# Designing a nanobody against a TonB family protein

A lysine stood out on one loop of our target, a positive charge with aromatic side chains and a strand nearby. The target was a TonB family protein from Oxalobacteraceae. No experiment backs the structures or binding outcomes that follow; all were computed.

Target sequence: MFRHSSARKAALGFALACAMAGCAPLSGAQHDAGGVTQKALLDFNSCAKPMYPESDLRERHQGTVALDFKVGQDGKVTASKVQHSSGFAGLDEAARVALEKCSFKPALKDGQPVEAWTVVQYVWTLG

Starting nanobody: QVQLQESGGGLVMTGGSLRLSCAVSGRTFSISDMAWFRQAPGKEREFVSGMNLFDGSTYSADSVKDRFTISRDKTKNTVYLQMNSLKPEDTAVYYCAAGNRLSSVPSKDAKDFDYWGQGTQVTVSS

Co-folded model of the target and the binder:
């Protein structure tokens, strides 16, 4: 009762994923300085927690939103967008607006602050 | 990337008090939750008390909420667990835990915490 399709698919998928992953990882690969890969990190002490929108709370909407934040050299957000929706626009917008007010430790390239995009996930749950 | 070190455990008499400390180092600004868990011999690890770092709110297990208080000193990157009116059933190894998940309701589930200390023994004698 042994299935080899997952293992063979994984082996073939590795070869195909190398072609696709090779493009993506190379574009986002670590730089030679080691410090260039320090991504921007949110400072939770710098902003307020997103508030549950009243209508979404009433309807008991839940989900995880992934947000892209463009963080400047000074640690401030200069652009924001929803990368992956929670399934509810109200939840997505509430998280985006609240978290874009946060300060970040900026990304570092060769030990120097640089502007860069970073992803933050926010879990909307009622418990 | 985040390192947690507990201290302050020891032997104490029933009815006594003890304060545990958890020194937090590394990338501490990425942590959204801090919590204390404990594990008694032969039992599963259980949630004791926790803190949401966004709003400073705290929450404790029903069995300890009248006796244990979690607090934080932001300037020292240290989280405390003040344990009063200790009982023999409080005997356990106590662990500090930290999570980097952002959520509207903090977790009491150990699997949602990414960083753990080595633990400190608390023994309450009768």
């Amino acid at each position: 009762m042994f299935r080899h399709s997952s293992a063979r698919k994984a082996a073939l998928g590795f070869a195909l994923a190398c072609a696709m992953a090779g493009c993506a990882p190379l574009s986002g690969a670590q730089h030679d300085a080691g410090g260039v890969t320090q991504k921007a990190l949110l400072d939770f002490n710098s902003c307020a927690k997103p508030m549950y929108p009243e209508s979404d709370l009433r309807e008991r909407h839940q989900g995880t939103v992934a947000l892209d934040f463009k963080v400047g050299q000074d640690g401030k957000v200069t652009a924001s967008k929803v990368q992956h929706s929670s399934g509810f626009a109200g939840l997505d917008e509430a998280a985006r607006v609240a978290l874009e007010k946060c300060s970040f430790k900026p990304a570092l390239k060769d030990g120097q602050p640089v502007e860069a995009w970073t992803v933050v996930q926010y879990v909307w749950t009622l418990g | 990337q985040v390192q947690l070190q507990e201290s302050g455990g020891g032997l104490v008499m029933t009815g006594g008090s003890l304060r545990l400390s958890c020194a937090v180092s590394g990338r501490t600004f990425s942590i959204s939750d801090m919590a204390w868990f404990r594990q008694a011999p032969g039992k599963e690890r259980e949630f004791v008390s926790g803190m949401n770092l966004f709003d400073g709110s705290t929450y404790s297990a029903d069995s300890v909420k009248d006796r244990f208080t979690i607090s934080r000193d932001k300037t020292k990157n240290t989280v405390y667990l003040q344990m009063n009116s200790l009982k023999p059933e409080d005997t356990a190894v106590y662990y500090c835990a930290a999570g980097n998940r952002l959520s509207s309701v903090p977790s009491k589930d150990a699997k949602d915490f990414d960083y753990w200390g080595q633990g400190t023994q608390v023994t309450v004698s009768s």

Numbering runs sequentially along each chain, not by an antibody scheme. In the starting model, that lysine, target Lys49, formed a salt bridge with the nanobody's Asp55 in CDR2. CDR1 lay against target Leu41 and Phe44, while CDR3 paired backbone to backbone with target Val123. Every swap was made in the nanobody, and each variant was built on and compared with the parent, the best design so far.

1. We began with phenylalanine 54 to tryptophan in CDR2 and asparagine 100 to threonine in CDR3. In the prediction, this variant looked like a far better binder than the parent. Phe54 had rested on target Phe44, Lys49 and Leu99. Tryptophan kept these, reached Ala48, Pro50 and Tyr122, and hydrogen-bonded to the backbone of Phe44 and Cys47. Its larger ring and NH donor probably explained the gain, since position 100 made no lasting contact either way. This became the parent.

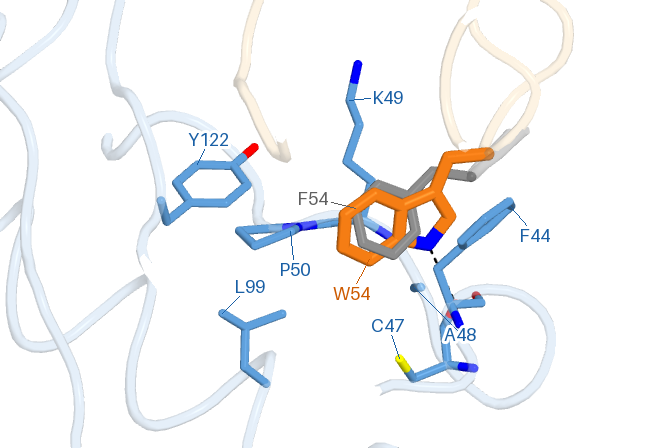
Phenylalanine 54 to tryptophan, with the old side chain gray, the new one orange, and target residues including Phe44, Cys47, Lys49 and Tyr122 blue. Throughout, dashed lines are the polar contacts of just the one model drawn; the text follows the consensus of the predictions, so the two can differ.

2. Next came phenylalanine 29 to isoleucine in CDR1 and serine 104 to isoleucine in CDR3. Basically, these pushed predicted binding sharply downward. Phe29 had covered target Leu41, Leu42, Asp43 and Lys105, whereas isoleucine reached only Leu41 and Asp43. Ile104 kept its main-chain hydrogen bonds but had no hydroxyl to offer the target backbone at Val123 and Thr125. Either loss could have mattered, and the parent stayed.

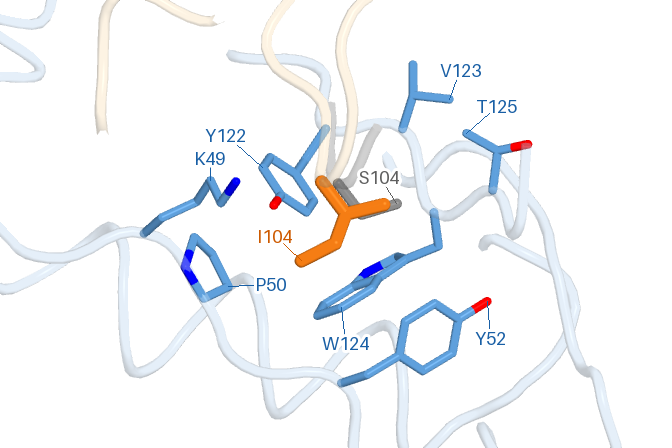
Serine 104 to isoleucine, beside target Tyr52, Val123, Trp124 and Thr125.

3. Aspartate 55 to isoleucine, with leucine 102 to lysine in CDR3, greatly weakened predicted binding. The variant could not be placed reliably on the target, so we had only the old contacts to reason from. Isoleucine could not replace the salt bridge to target Lys49, and lysine put a charge where leucine had lain against target Leu42 and Tyr122. We kept the parent.

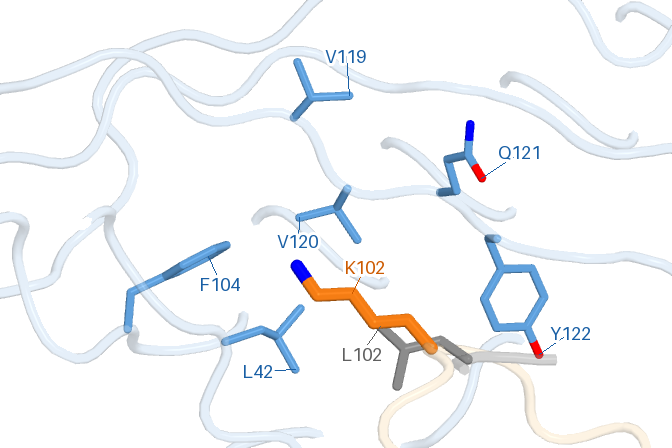
Leucine 102 to lysine, laid onto the parent's pose near target Leu42, Val120 and Tyr122.

4. For the variant with phenylalanine 29 to tryptophan and isoleucine 31 to phenylalanine, both in CDR1, the interface was predicted to bind worse. Trp29 held target Leu41 and Lys105 but let go of Leu42 and Asp43, suggesting that the bigger ring fitted less well. Position 31 only grazed target Phe44, before and after. Neither swap was kept.

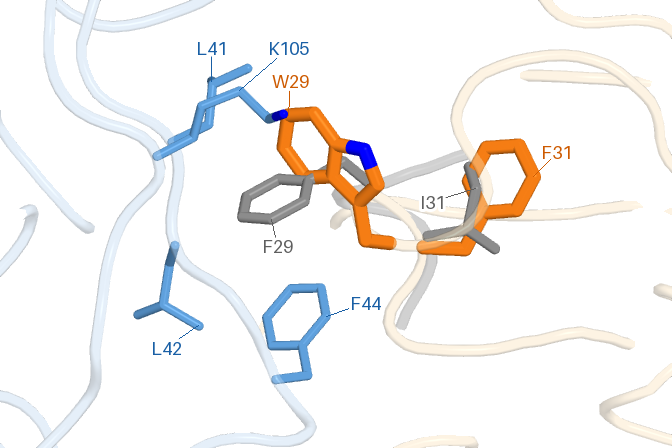
Phenylalanine 29 to tryptophan and isoleucine 31 to phenylalanine, with the parent laid onto the new pose near target Leu41, Phe44 and Lys105.

5. The variant with serine 104 to tyrosine and valine 105 to asparagine looked, in the model, about as good a binder as the parent. Tyr104 gave up serine's side-chain hydrogen bonds but kept the main-chain ones and lay against target Lys49, Tyr52 and Trp124. Asn105 traded packing on target Thr125 and Leu126 for hydrogen bonds to their backbone. Gains and losses may have cancelled, and the parent stayed.

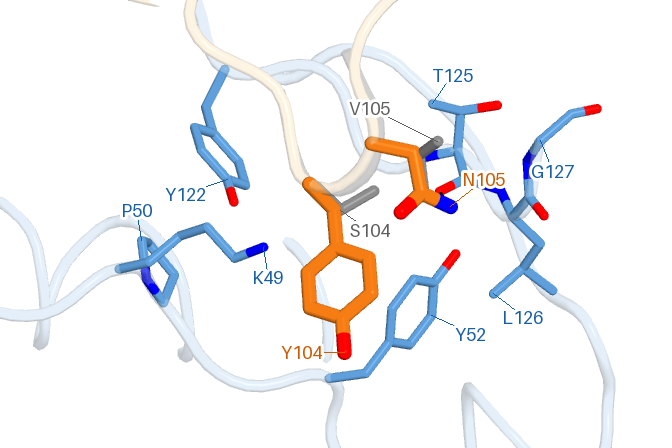
Serine 104 to tyrosine and valine 105 to asparagine, near target Lys49, Tyr52, Thr125 and Leu126.

6. Serine 32 to arginine in CDR1, with leucine 102 to isoleucine, basically moved predicted binding nowhere. Arg32 stayed on target Phe44 and added a hydrogen bond to the backbone of Leu42. Ile102 lost touch with that leucine but preserved the contact with target Tyr122 and the pairing with Val123. A similar hydrophobic residue seemed acceptable there, though neither swap went forward.

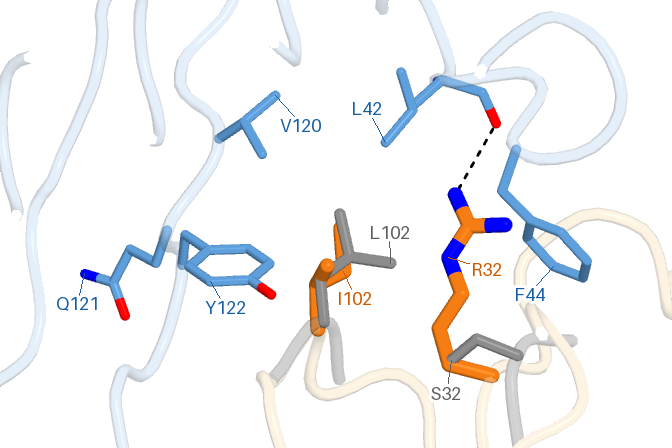
Serine 32 to arginine and leucine 102 to isoleucine, near target Leu42, Phe44 and Tyr122.

7. Isoleucine 31 to leucine, with asparagine 52 to isoleucine in CDR2, weakened computed binding. Before and after, position 31 merely brushed target Phe44, and position 52 target Lys49. Elsewhere, the nanobody's Ser103 lost a hydrogen bond to target Tyr122, but that had also happened without penalty in other variants. The contacts left the drop unexplained, and we kept the parent.

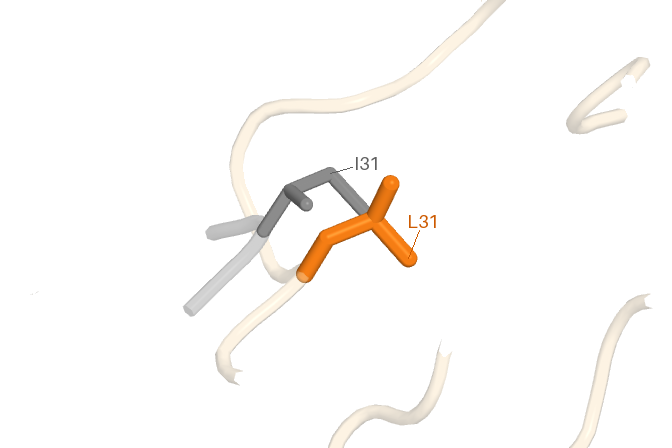
Isoleucine 31 to leucine, with no target residue close enough to draw.

8. With aspartate 55 to asparagine and serine 103 to tyrosine, the modelled interface bound far worse. Asparagine has aspartate's shape without its charge, and it no longer held target Lys49. Tyr103 still lay on target Val123, but positions 103 and 104 both lost their main-chain hydrogen bonds to target Tyr122. The missing charge and a disturbed CDR3 were both plausible causes. The parent stayed.

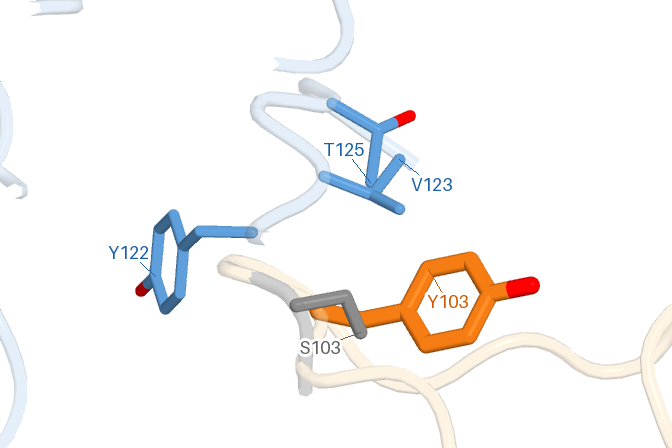
Serine 103 to tyrosine, beside target Tyr122, Val123 and Thr125.

9. The variant with asparagine 52 to aspartate and valine 105 to glycine looked like a better binder in the prediction. Asn52 had hardly reached target Lys49, but aspartate joined Asp55 in salt-bridging it. Gly105 surrendered valine's packing on target Thr125 and Leu126, while neighboring Ser103 gained a hydrogen bond to the backbone of target Val123. The new charge pair was the likelier cause, although glycine's flexibility may have helped. Both swaps entered the parent.

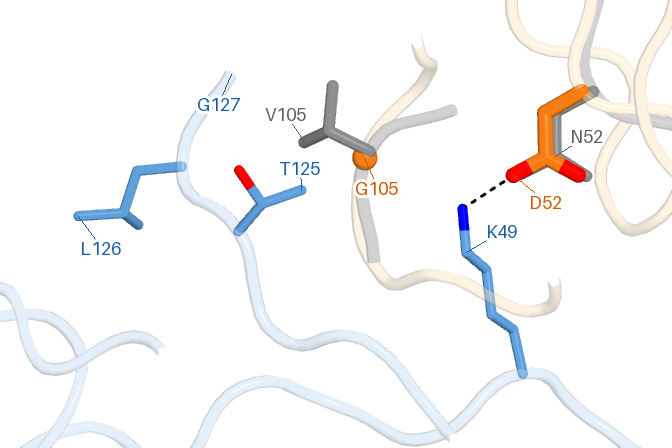
Asparagine 52 to aspartate and valine 105 to glycine, near target Lys49, Thr125 and Leu126.

10. Basically, phenylalanine 29 to tryptophan with tryptophan 54 to phenylalanine drove expected binding steeply downward. Trp29 again missed target Leu42 and Asp43. Phe54 filled much of its pocket but lost target Tyr122 and, lacking an NH, could not hydrogen-bond to the backbone of Phe44 and Cys47. Both losses probably contributed, and the parent stayed.

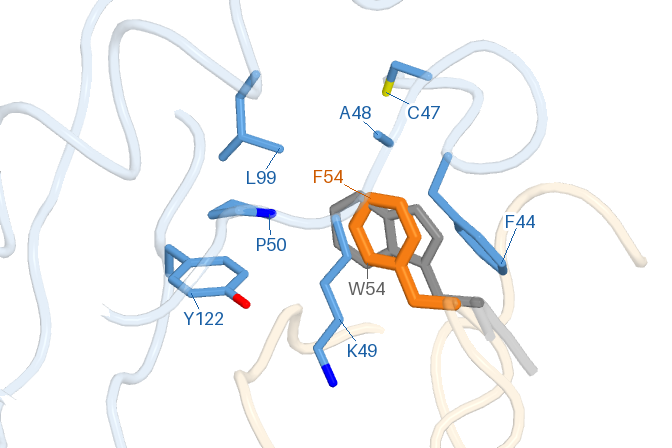
Tryptophan 54 to phenylalanine, among target Phe44, Cys47, Lys49, Leu99 and Tyr122.

11. Serine 32 to valine and aspartate 33 to asparagine, both in CDR1, improved predicted binding. Valine sat on target Phe44 as serine had, perhaps offering that ring a better hydrophobic partner. Position 33 had no stable contact in either form, and the nanobody's Leu102 actually lost target Leu42 and Phe44. The contacts thus explained little, but this became the parent.

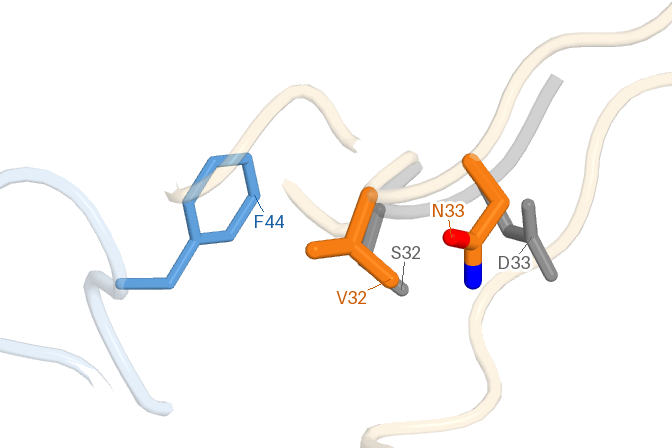
Serine 32 to valine and aspartate 33 to asparagine, near target Phe44.

12. For phenylalanine 29 to glutamate with tryptophan 54 to isoleucine, the computed interface bound much worse. Glu29 retained only target Leu41. Ile54 reached just Phe44 and Lys49, without tryptophan's hydrogen bonds, and neighboring Leu53 came off target Phe44. Neither replacement seemed able to cover what a flat ring had covered, and we kept the parent.

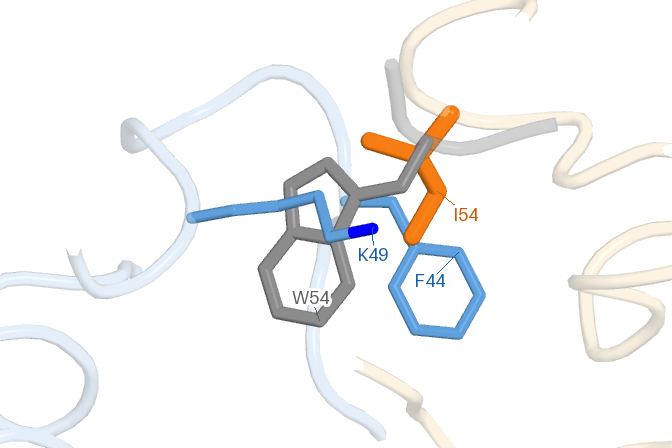
Tryptophan 54 to isoleucine, with the parent laid onto the new pose near target Phe44 and Lys49.

13. The variant with aspartate 55 to tyrosine and leucine 102 to lysine looked like a far worse binder by prediction. No trustworthy pose emerged. As in variant 3, a salt-bridge partner of target Lys49 was gone, and a charge replaced the leucine against target Tyr122. The effects could not be separated, and the parent stayed.

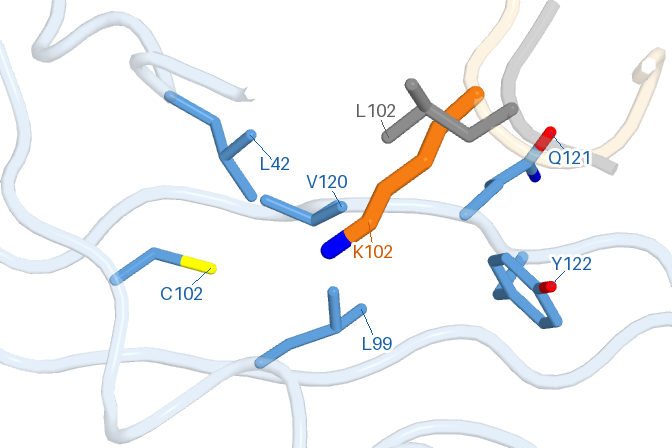
Leucine 102 to lysine, laid onto the parent's pose near target Leu42, Leu99 and Tyr122.

14. Aspartate 52 to alanine with aspartate 55 to tyrosine basically sent predicted binding far downward. Ala52 fell out of contact and Tyr55 merely leaned on target Lys49, leaving it without a salt bridge. The nanobody's Trp54 also lost target Ala48, Leu99 and its hydrogen bond to Cys47. Still, Tyr55 allowed a pose here, hinting that Lys102 had contributed to the earlier loss of one. Neither swap was kept.

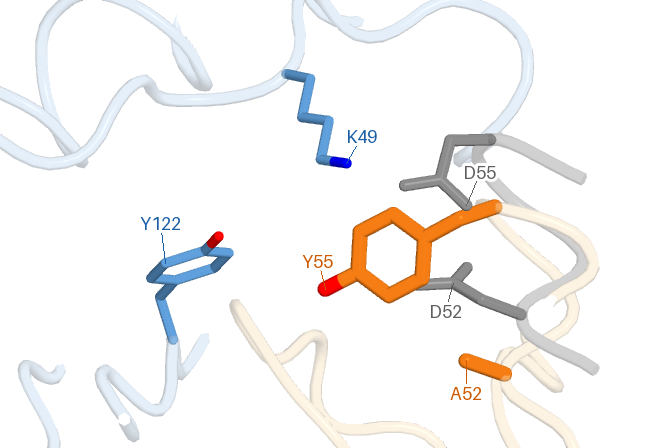
Aspartate 52 to alanine and aspartate 55 to tyrosine, near target Lys49 and Tyr122.

15. Serine 30 to glycine in CDR1, with aspartate 52 to serine, weakened modelled binding. Ser30 had only skimmed target Leu41 and Phe44, and glycine skimmed Phe44 alone. Ser52 lost the salt bridge to target Lys49, which seemed the likelier cause and echoed variant 9 in reverse. The parent stayed.

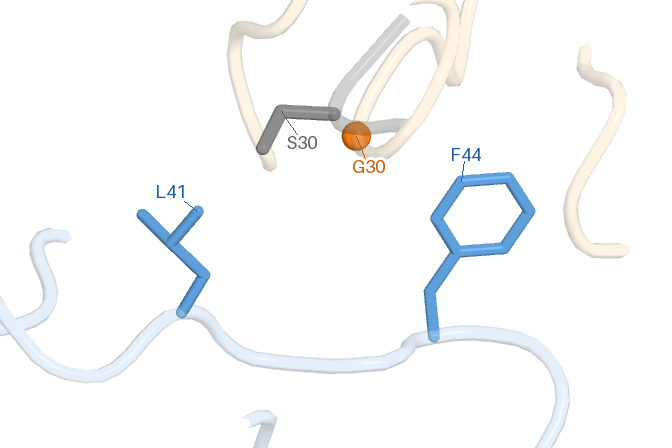
Serine 30 to glycine, near target Leu41 and Phe44.

16. With serine 103 to aspartate and serine 104 to glycine, the interface was predicted to bind worse. Asp103 gained a hydrogen bond to target Thr125 but lost serine's bonds to Lys49 and Val123. Gly104 kept only its backbone pairing with target Val123, abandoning Tyr52, Tyr122 and Trp124. Pairing alone apparently could not make up for those losses, so we kept the parent.

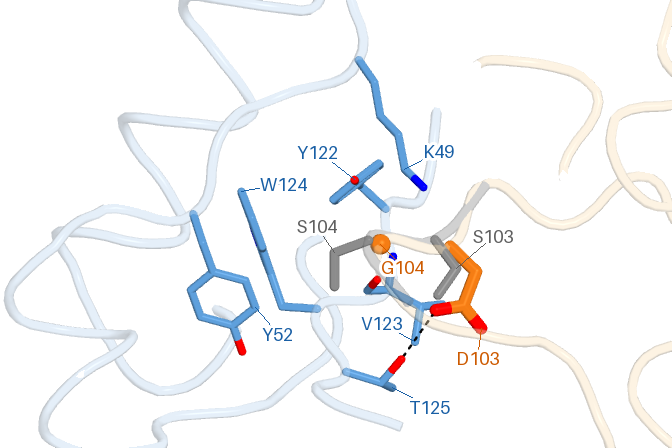
Serine 103 to aspartate and serine 104 to glycine, near target Lys49, Tyr52, Val123 and Trp124.

The best design overall was variant 11, carrying Val32, Asn33, Asp52, Trp54, Thr100 and Gly105. It had a confidently modelled interface and was predicted to bind far better than the start.

Final nanobody: QVQLQESGGGLVMTGGSLRLSCAVSGRTFSIVNMAWFRQAPGKEREFVSGMDLWDGSTYSADSVKDRFTISRDKTKNTVYLQMNSLKPEDTAVYYCAAGTRLSSGPSKDAKDFDYWGQGTQVTVSS

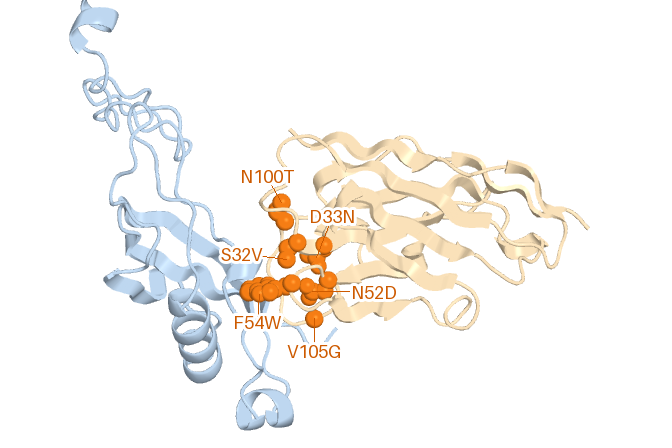
The whole final complex, with the target pale blue, the nanobody pale orange, and side chains that differ from the start as orange spheres.

So what did this target want? Swaps always came in pairs, so each preference is an inference. The predictions favored aspartates at nanobody positions 52 and 55 around target Lys49, and tryptophan at 54 to fill the pocket by target Phe44 and Tyr122 while donating a hydrogen bond to its backbone. In CDR1, they favored phenylalanine at 29 across target Leu41 to Asp43 and, less certainly, valine at 32 on Phe44.

In CDR3, they favored backbone pairing with target Val123, with leucine or isoleucine at 102 and serines at 103 and 104, although tyrosine at 104 was tolerated alongside Asn105. They argued against removing either aspartate, shrinking Trp54, replacing Phe29, putting lysine at 102, or stripping the side chain from 104.